Nanobody substitutions against a thioredoxin-like fold protein

The target, a thioredoxin-like fold domain-containing protein from the Parcubacteria group: MEEKTSRKINVILVASKGCHNCAEVKEILKEISPDFPELDVKETEVTTPEGRELVLKYGILSSPGVIINDELFSMGGATKNELVKKFEELKKSNSQ

The starting nanobody: EVQLVESGGGLVQAGGSLRLSCVASGITISDLLLAWYRQPPGNERDWVATILKGRTKYADSVKGRFTVSRDNAKNTLYLQMNSLEPEDTATYYCWDMWNDIWGQGTLVTVSS

The two are predicted to dock like this:
Amino acid sequence: MEEKTSRKINVILVASKGCHNCAEVKEILKEISPDFPELDVKETEVTTPEGRELVLKYGILSSPGVIINDELFSMGGATKNELVKKFEELKKSNSQ
Amino acid sequence: EVQLVESGGGLVQAGGSLRLSCVASGITISDLLLAWYRQPPGNERDWVATILKGRTKYADSVKGRFTVSRDNAKNTLYLQMNSLEPEDTATYYCWDMWNDIWGQGTLVTVSS
Repeated sequence: MEEKTSRKINVILVASKGCHNCAEVKEILKEISPDFPELDVKETEVTTPEGRELVLKYGILSSPGVIINDELFSMGGATKNELVKKFEELKKSNSQ
Repeated sequence: EVQLVESGGGLVQAGGSLRLSCVASGITISDLLLAWYRQPPGNERDWVATILKGRTKYADSVKGRFTVSRDNAKNTLYLQMNSLEPEDTATYYCWDMWNDIWGQGTLVTVSS
């Protein structure tokens, strides 16, 4: 039986160099990823064309920008509890 | 060549004010994602403030005391620093975040 990508929770991290809060969010995502196998985490930097587009689209003025399923979740950081709560909500929605 | 040059740093007493300038050459700043960072002695660079067009955001530690602005006619980014505290002592850098270009920095020392 093959898992489909449509069940993924897409996370885009828009980061900048030397960003302490970016490192913290990356570590949180790494720590919780065994509990959320449906996570698909991508990182891009503000200096790339893709990062620039995301900054403009979502108004990201503080690193990291955390985008979950094409919706701005936070900028400047996120706590473990906030991320877990959001991912649990999305798991419920995907199970229908 | 794109260059950013900070100026306006110096020694100031606690409670005082200082205005930093970041003059850009080789690029027009009006549509850039620009930031101020600071590096306290012996520490990593910390984010201070960001400006993109007419939108601004500040670190909690400087809200209400610092104001970032730009003068497009002078191609210059400013940081107005009021109610300065000794903890604001640092080298202040401007950063063109999209092009990853930093200025050389200007030292601010706040004495008690």

The target site comprises helical residues Arg52, Val55 and Leu56, with loop residues Ser16, Lys17, Val46, Thr47 and Gly59 through Ser63. Both chains are numbered sequentially, without an antibody numbering scheme, and residues belong to the nanobody unless marked as the target's. All structures and effects on binding are computed, not measured. Each variant is compared with the parent sequence, the best design up to that point.

1. Q: What happens with L33N in CDR1 and W95D in CDR3?

A: The variant is a far poorer predicted binder. In the parent sequence, Leu33 lies against target Val55 and Trp95 against target Ser16. Smaller polar replacements probably give up useful buried surface, and the nanobody has no reliable placement.

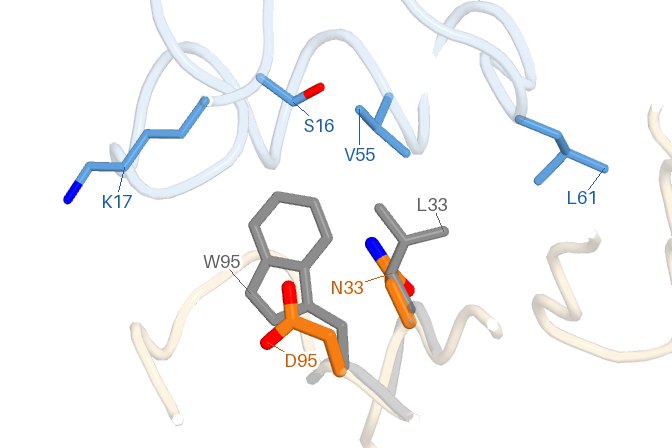
L33N and W95D overlaid on the parent pose near target Ser16 and Val55, with old side chains gray, new ones orange and target residues blue. These views use one predicted model apiece and draw its polar contacts as dashes; the text counts only contacts that most of the models share.

2. Q: How do L52Y, T56Y and K57I, all in CDR2, fare?

A: They are strongly disfavored by the calculation. Leu52 and Lys57 both touch target Leu61, Lys57 also reaches target Ser62 and Met75, and Thr56 only grazes Leu61. Two new rings and a branched chain may crowd this loop, though the resulting pose is too uncertain to tell.

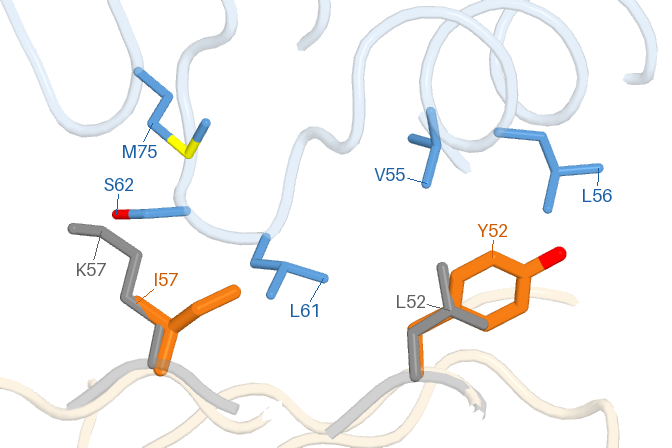
K57I and L52Y overlaid on the parent pose, with target Leu61, Ser62 and Met75.

3. Q: What about T50H in CDR2 with W98Y in CDR3?

A: The pair is predicted to destabilize the complex greatly. Thr50 hydrogen-bonds to the backbone of target Leu61, while Trp98 covers target Val46, Arg52, Val55 and Leu56. Histidine may be too bulky for the first role, or tyrosine's hydroxyl too polar for the second. No dependable arrangement emerges.

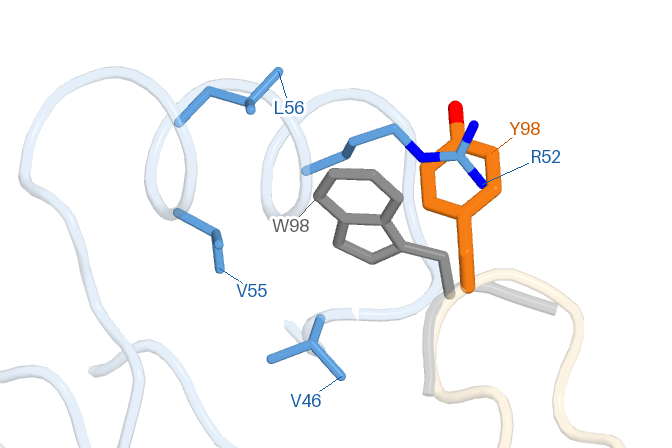
W98Y overlaid on the parent pose, with target Val46, Arg52, Val55 and Leu56.

4. Q: How does CDR3 respond to N99H and D100E?

A: This is a poorer predicted binder. Asn99 has no consistent contact, but Asp100 forms a salt bridge with target Lys17. Glutamate keeps the charge with a longer reach, which might fit less well; the docking is too uncertain to confirm it.

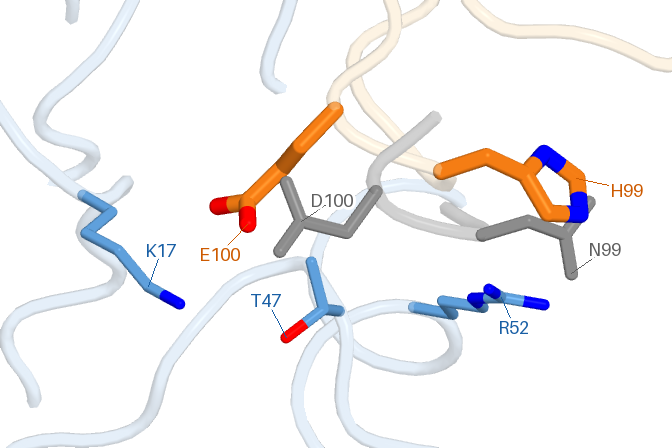
D100E and N99H, with target Lys17, Thr47 and Arg52.

5. Q: What follows from T50V and R55L in CDR2?

A: The calculation heavily disfavors them, and the pose becomes unreliable. Valine resembles threonine in shape but lacks its hydroxyl, so it plausibly forfeits the hydrogen bond to the target Leu61 backbone. Arg55 only brushes target Leu56, Gly59 and Leu61, leaving its share of the effect unclear.

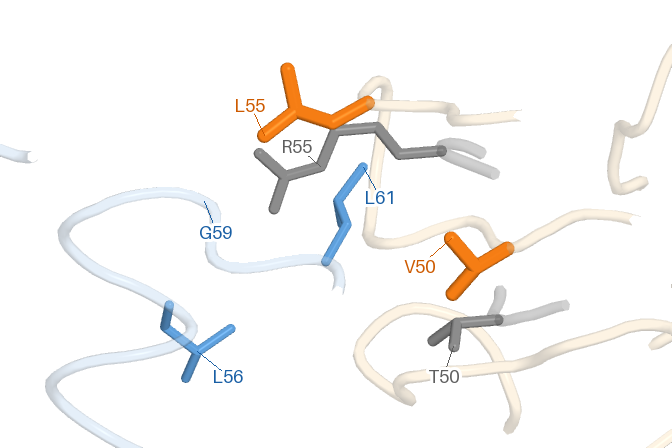
R55L and T50V, with target Leu56, Gly59 and Leu61.

6. Q: What is the effect of L33F in CDR1 and K53R in CDR2?

A: The variant is a better predicted binder and becomes the parent sequence. Phe33 keeps leucine's contact with target Val55 and extends to target Leu61. Arg53 rests against target Leu56, whereas lysine had no steady partner, and Leu52 now meets that residue too. Broader coverage of these nonpolar side chains probably helps, though neither substitution can be credited alone.

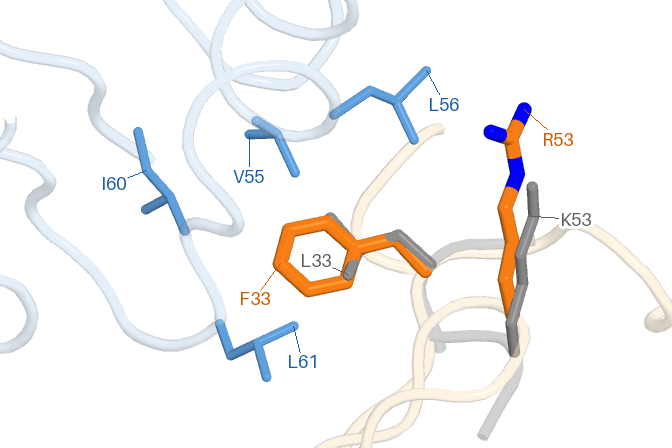
L33F and K53R, with target Val55, Leu56 and Leu61.

7. Q: Where do F33Y, R53D and D100T, one in each CDR, lead?

A: They are predicted to destabilize the complex severely, leaving no trustworthy pose. Tyrosine adds a hydroxyl where Phe33 meets target Val55 and Leu61, and aspartate puts a short, charged group where Arg53 meets target Leu56. Both may suit nonpolar neighbors poorly. Asp100 only skims target Lys17 and Thr47 in this parent sequence.

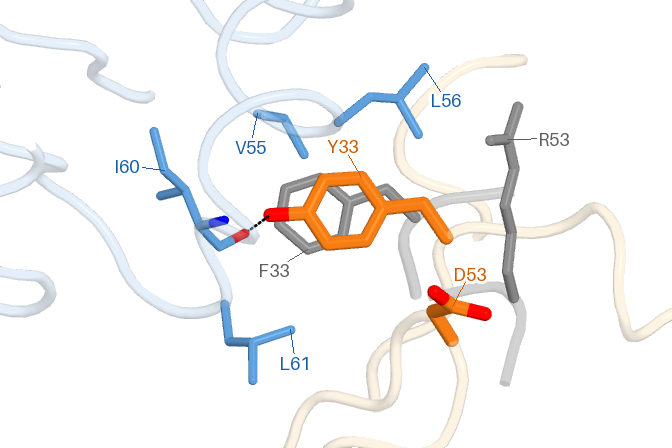
F33Y and R53D, with target Val55, Leu56 and Leu61.

8. Q: What if T56L in CDR2 accompanies W98Y in CDR3?

A: The result is a much poorer predicted binder, with an unresolved position on the target. Thr56 hardly reaches target Leu61, while Trp98 sits against target Arg52, Val55 and Leu56. Suspicion therefore falls on Tyr98, as in variant 3, although it is not tested alone.

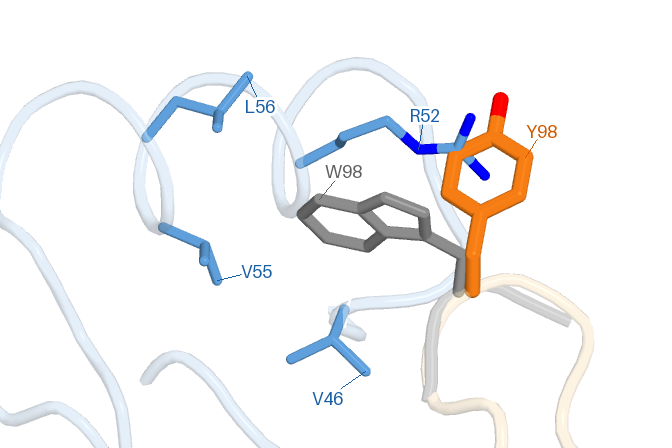
W98Y overlaid on the parent pose, with target Arg52, Val55 and Leu56.

9. Q: And T50N in CDR2 with W98F in CDR3?

A: The calculation favors this pair, and both substitutions are carried forward. Asn50 preserves the hydrogen bond to the target Leu61 backbone, though not threonine's packing. Phe98 keeps tryptophan's partners and adds target Val46, suggesting that a compact ring without a hydroxyl suits this patch. Leu52 gains contact with target Val55 and Gly59, and Arg55 hydrogen-bonds to the Gly59 backbone. Meanwhile, framework residues Glu44 and Trp47 lose their contacts with target His20 and Ser62, respectively.

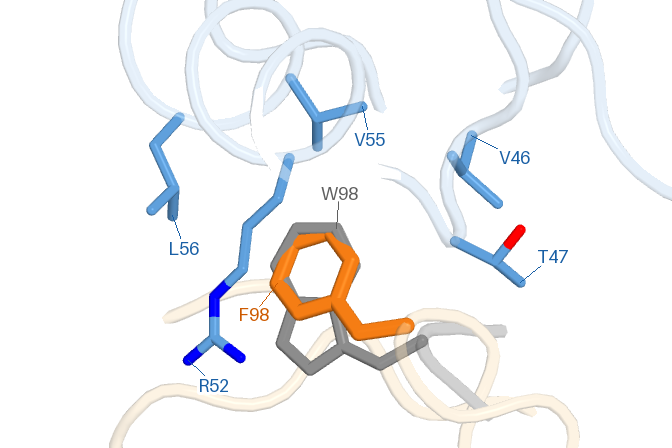
W98F, with target Val46, Arg52, Val55 and Leu56.

10. Q: What do L52I and R53S do in CDR2?

A: They make a far poorer predicted binder, whose placement is uncertain. Leu52 fits against target Val55 and Gly59, and Arg53 against target Leu56. Isoleucine branches closer to the backbone and serine has little reach, so either could loosen the fit.

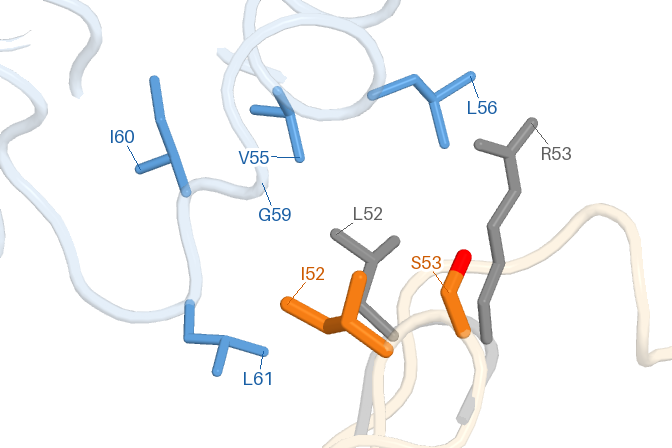
L52I and R53S overlaid on the parent pose, with target Val55, Leu56 and Gly59.

11. Q: How does R53M in CDR2 combine with W95T and F98Y in CDR3?

A: The combination is strongly disfavored by the calculation and yields no convincing pose. Methionine removes the charge and hydrogen-bonding groups of Arg53 beside target Leu56, and Tyr98 again brings a hydroxyl to a largely nonpolar patch. Trp95 only grazes target Lys17, but could matter for the nanobody's own structure.

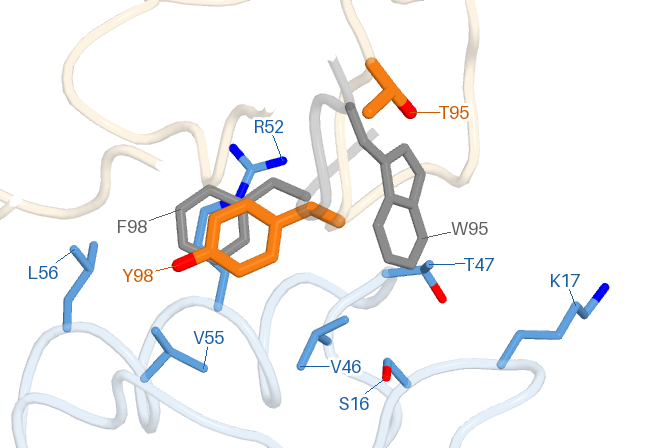
F98Y and W95T, with target Lys17, Val46, Val55 and Leu56.

12. Q: What comes of R53L and K57S in CDR2?

A: A large destabilization of the complex is predicted, with no settled pose. Lys57 hydrogen-bonds to target Ser62, which serine may be too short to reach. Leucine could in principle nestle against target Leu56 as Arg53 does, but it lacks arginine's length and polar tip.

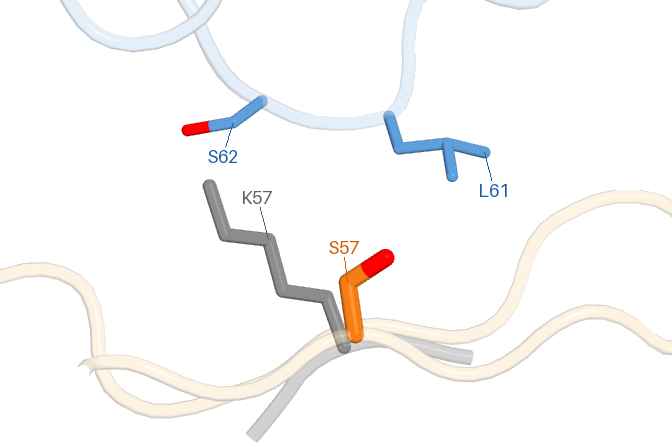
K57S, with target Leu61 and Ser62.

13. Q: What happens with L32F in CDR1 and N50S in CDR2?

A: This is a much poorer predicted binder. Phe32 loses leucine's faint contact with target Arg52, yet Ser50 keeps the backbone hydrogen bond to target Leu61. Ser50, Leu52 and Lys57 all gain packing against that leucine, and Trp47 returns to target Ser62. However, Leu52 leaves target Gly59, and the hydrogen bonds from Arg55 to target Gly59 and Lys57 to target Ser62 disappear. Those losses may outweigh the added packing.

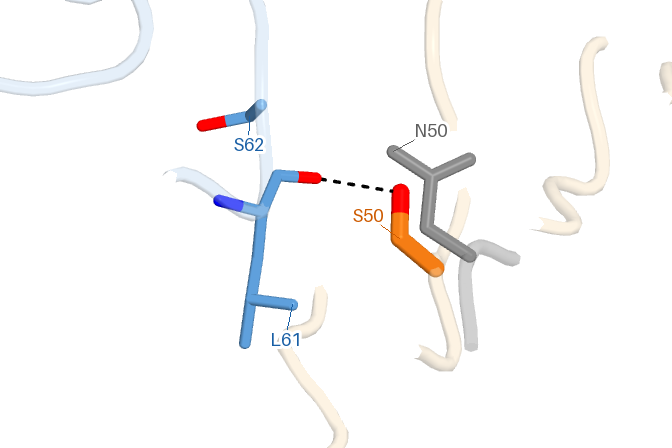
N50S, with target Leu61 and Ser62.

14. Q: How about F33S in CDR1 with T56K in CDR2?

A: The calculation disfavors them by a wide margin, and the docking is doubtful. Serine probably leaves a gap where Phe33 spans target Val55 and Leu61. Lysine also adds charge at position 56, which is only marginally in touch with target Leu61.

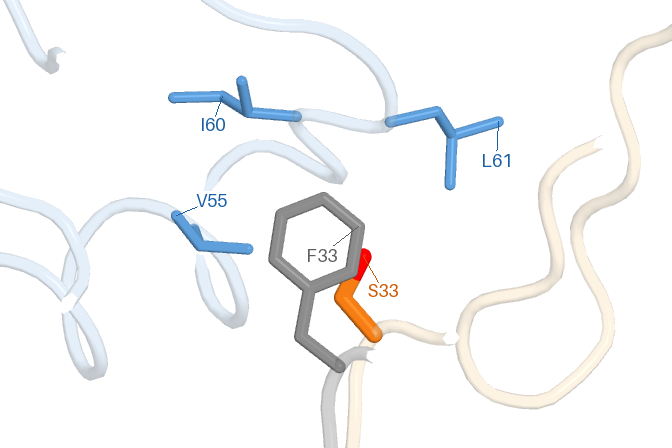
F33S, with target Val55 and Leu61.

15. Q: What results from F33Y in CDR1 and L52P in CDR2?

A: They are predicted to destabilize the complex greatly, and no clear pose survives. Both parent residues touch target Val55. Tyrosine adds polarity there, while proline restricts the CDR2 backbone and may be unable to reproduce Leu52's fit against target Gly59.

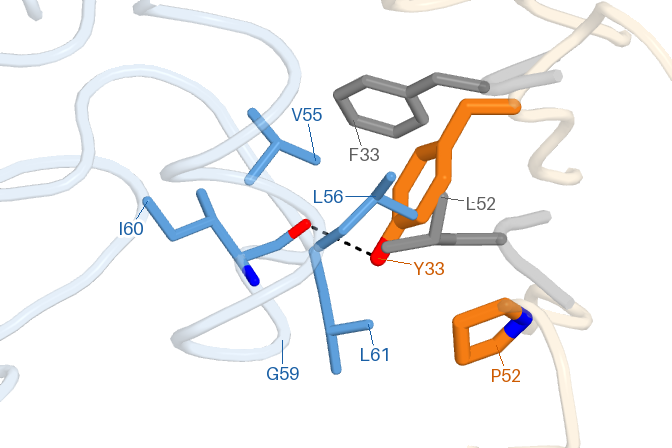
F33Y and L52P, with target Val55, Gly59 and Leu61.

16. Q: How do F33I in CDR1 and F98A in CDR3 perform?

A: The variant is a far poorer predicted binder, without a credible placement. Alanine removes the ring that covers target Val46, Arg52, Val55 and Leu56, probably a costly loss. Isoleucine remains nonpolar but changes the shape presented to target Val55 and Leu61.

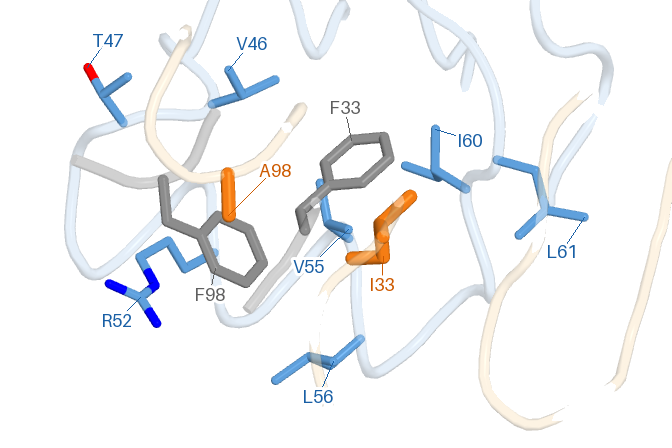
F98A and F33I, with target Val46, Val55, Leu56 and Leu61.

17. Q: What about L52E and K57V in CDR2, plus F98Y in CDR3?

A: The set is heavily disfavored by the calculation, and its pose is indeterminate. Glutamate places a charge where Leu52 meets target Val55, valine cannot supply the side-chain hydrogen bond to target Ser62, and Tyr98 adds its hydroxyl. Any of these could be responsible.

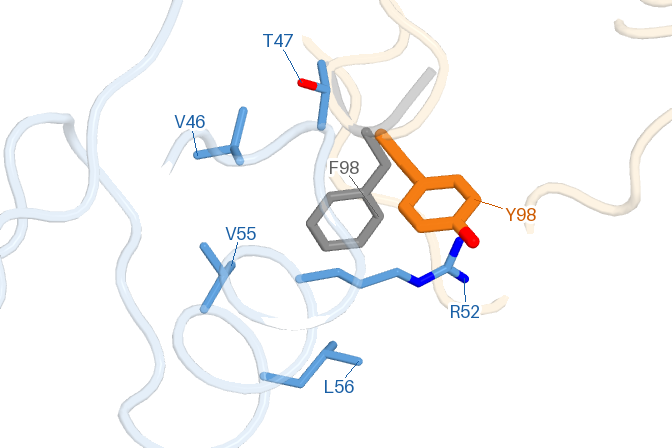
F98Y overlaid on the parent pose, with target Val46, Arg52, Val55 and Leu56.

18. Q: What is the effect of F33L in CDR1 with R55A and K57D in CDR2?

A: These substitutions are predicted to stabilize the complex, and all three enter the parent sequence. Asp57 keeps the hydrogen bond to target Ser62 despite the charge reversal and, like Asn50, gains packing against target Leu61. The restored Leu33 holds target Leu61 but releases Val55. Ala55 gives up arginine's bond to the target Gly59 backbone and only brushes Leu61, so that bond appears dispensable here. A closer fit around target Leu61 may explain the gain.

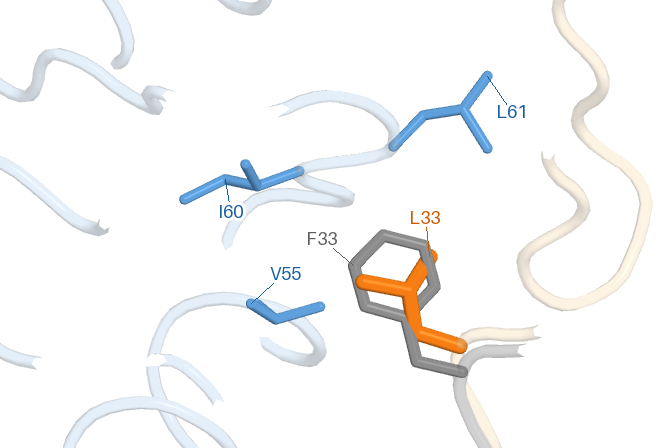
F33L, with target Val55 and Leu61.

19. Q: What do L33P in CDR1 and N50T in CDR2 bring?

A: They give a poorer predicted binder. Pro33 loses leucine's contact with target Leu61 and scarcely reaches target Val55, while Thr50 retains asparagine's hydrogen bond and packing. Leu52 shifts from target Val55 and Gly59 to Leu56 and Leu61, Trp47 regains target Ser62, and Asp57 loses its bond to that serine. The resemblance to variant 13 suggests that this arrangement of CDR2 is less suitable.

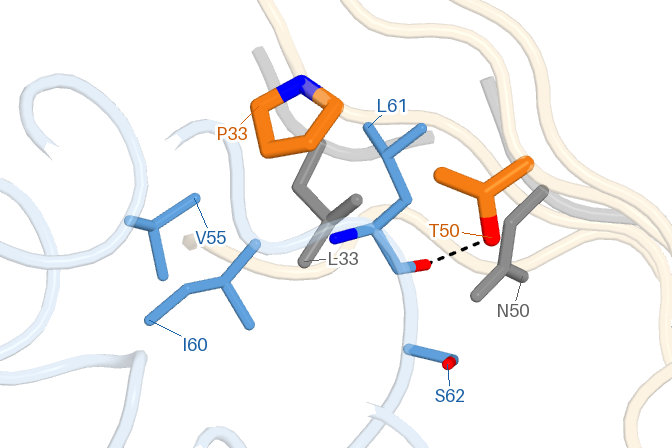
N50T and L33P, with target Val55, Leu61 and Ser62.

The best design overall is variant 18: EVQLVESGGGLVQAGGSLRLSCVASGITISDLLLAWYRQPPGNERDWVANILRGATDYADSVKGRFTVSRDNAKNTLYLQMNSLEPEDTATYYCWDMFNDIWGQGTLVTVSS

It carries T50N, K53R, R55A, K57D and W98F and is a far better predicted binder than the starting nanobody, with a confidently modelled interface.

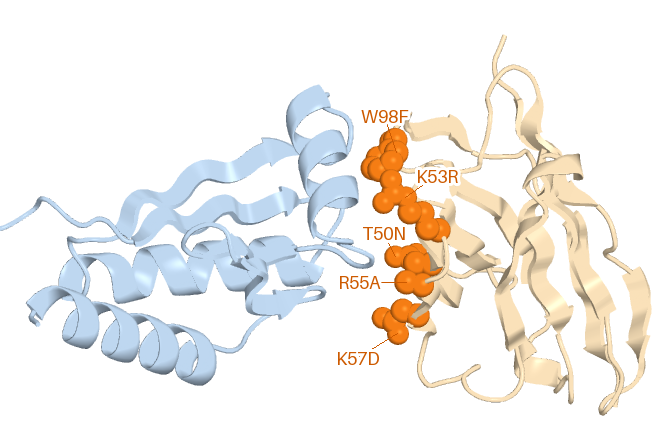
The final complex, with the target pale blue, the nanobody pale orange and side chains that differ from the start as orange spheres.

What does this target want? The predictions favor nonpolar packing supported by a few hydrogen bonds. Phe98 supplies a hydrophobic ring against target Val46, Arg52, Val55 and Leu56, while Leu52 covers target Val55 and Gly59. Target Leu61 is surrounded by Asn50, Asp57 and a nonpolar residue at position 33, where both leucine and phenylalanine appear in favored designs. Polar side chains provide the anchors: Asn50 bonds to the target Leu61 backbone, the long Arg53 to the target Leu56 backbone, and Asp57 to target Ser62.

The predictions disfavor variants with tyrosine or alanine at 98, polar residues or proline at 33, replacements for Leu52 or Arg53, and side chains at 50 or 57 that cannot hydrogen-bond. Because every variant combines substitutions, these preferences for individual positions remain inferences.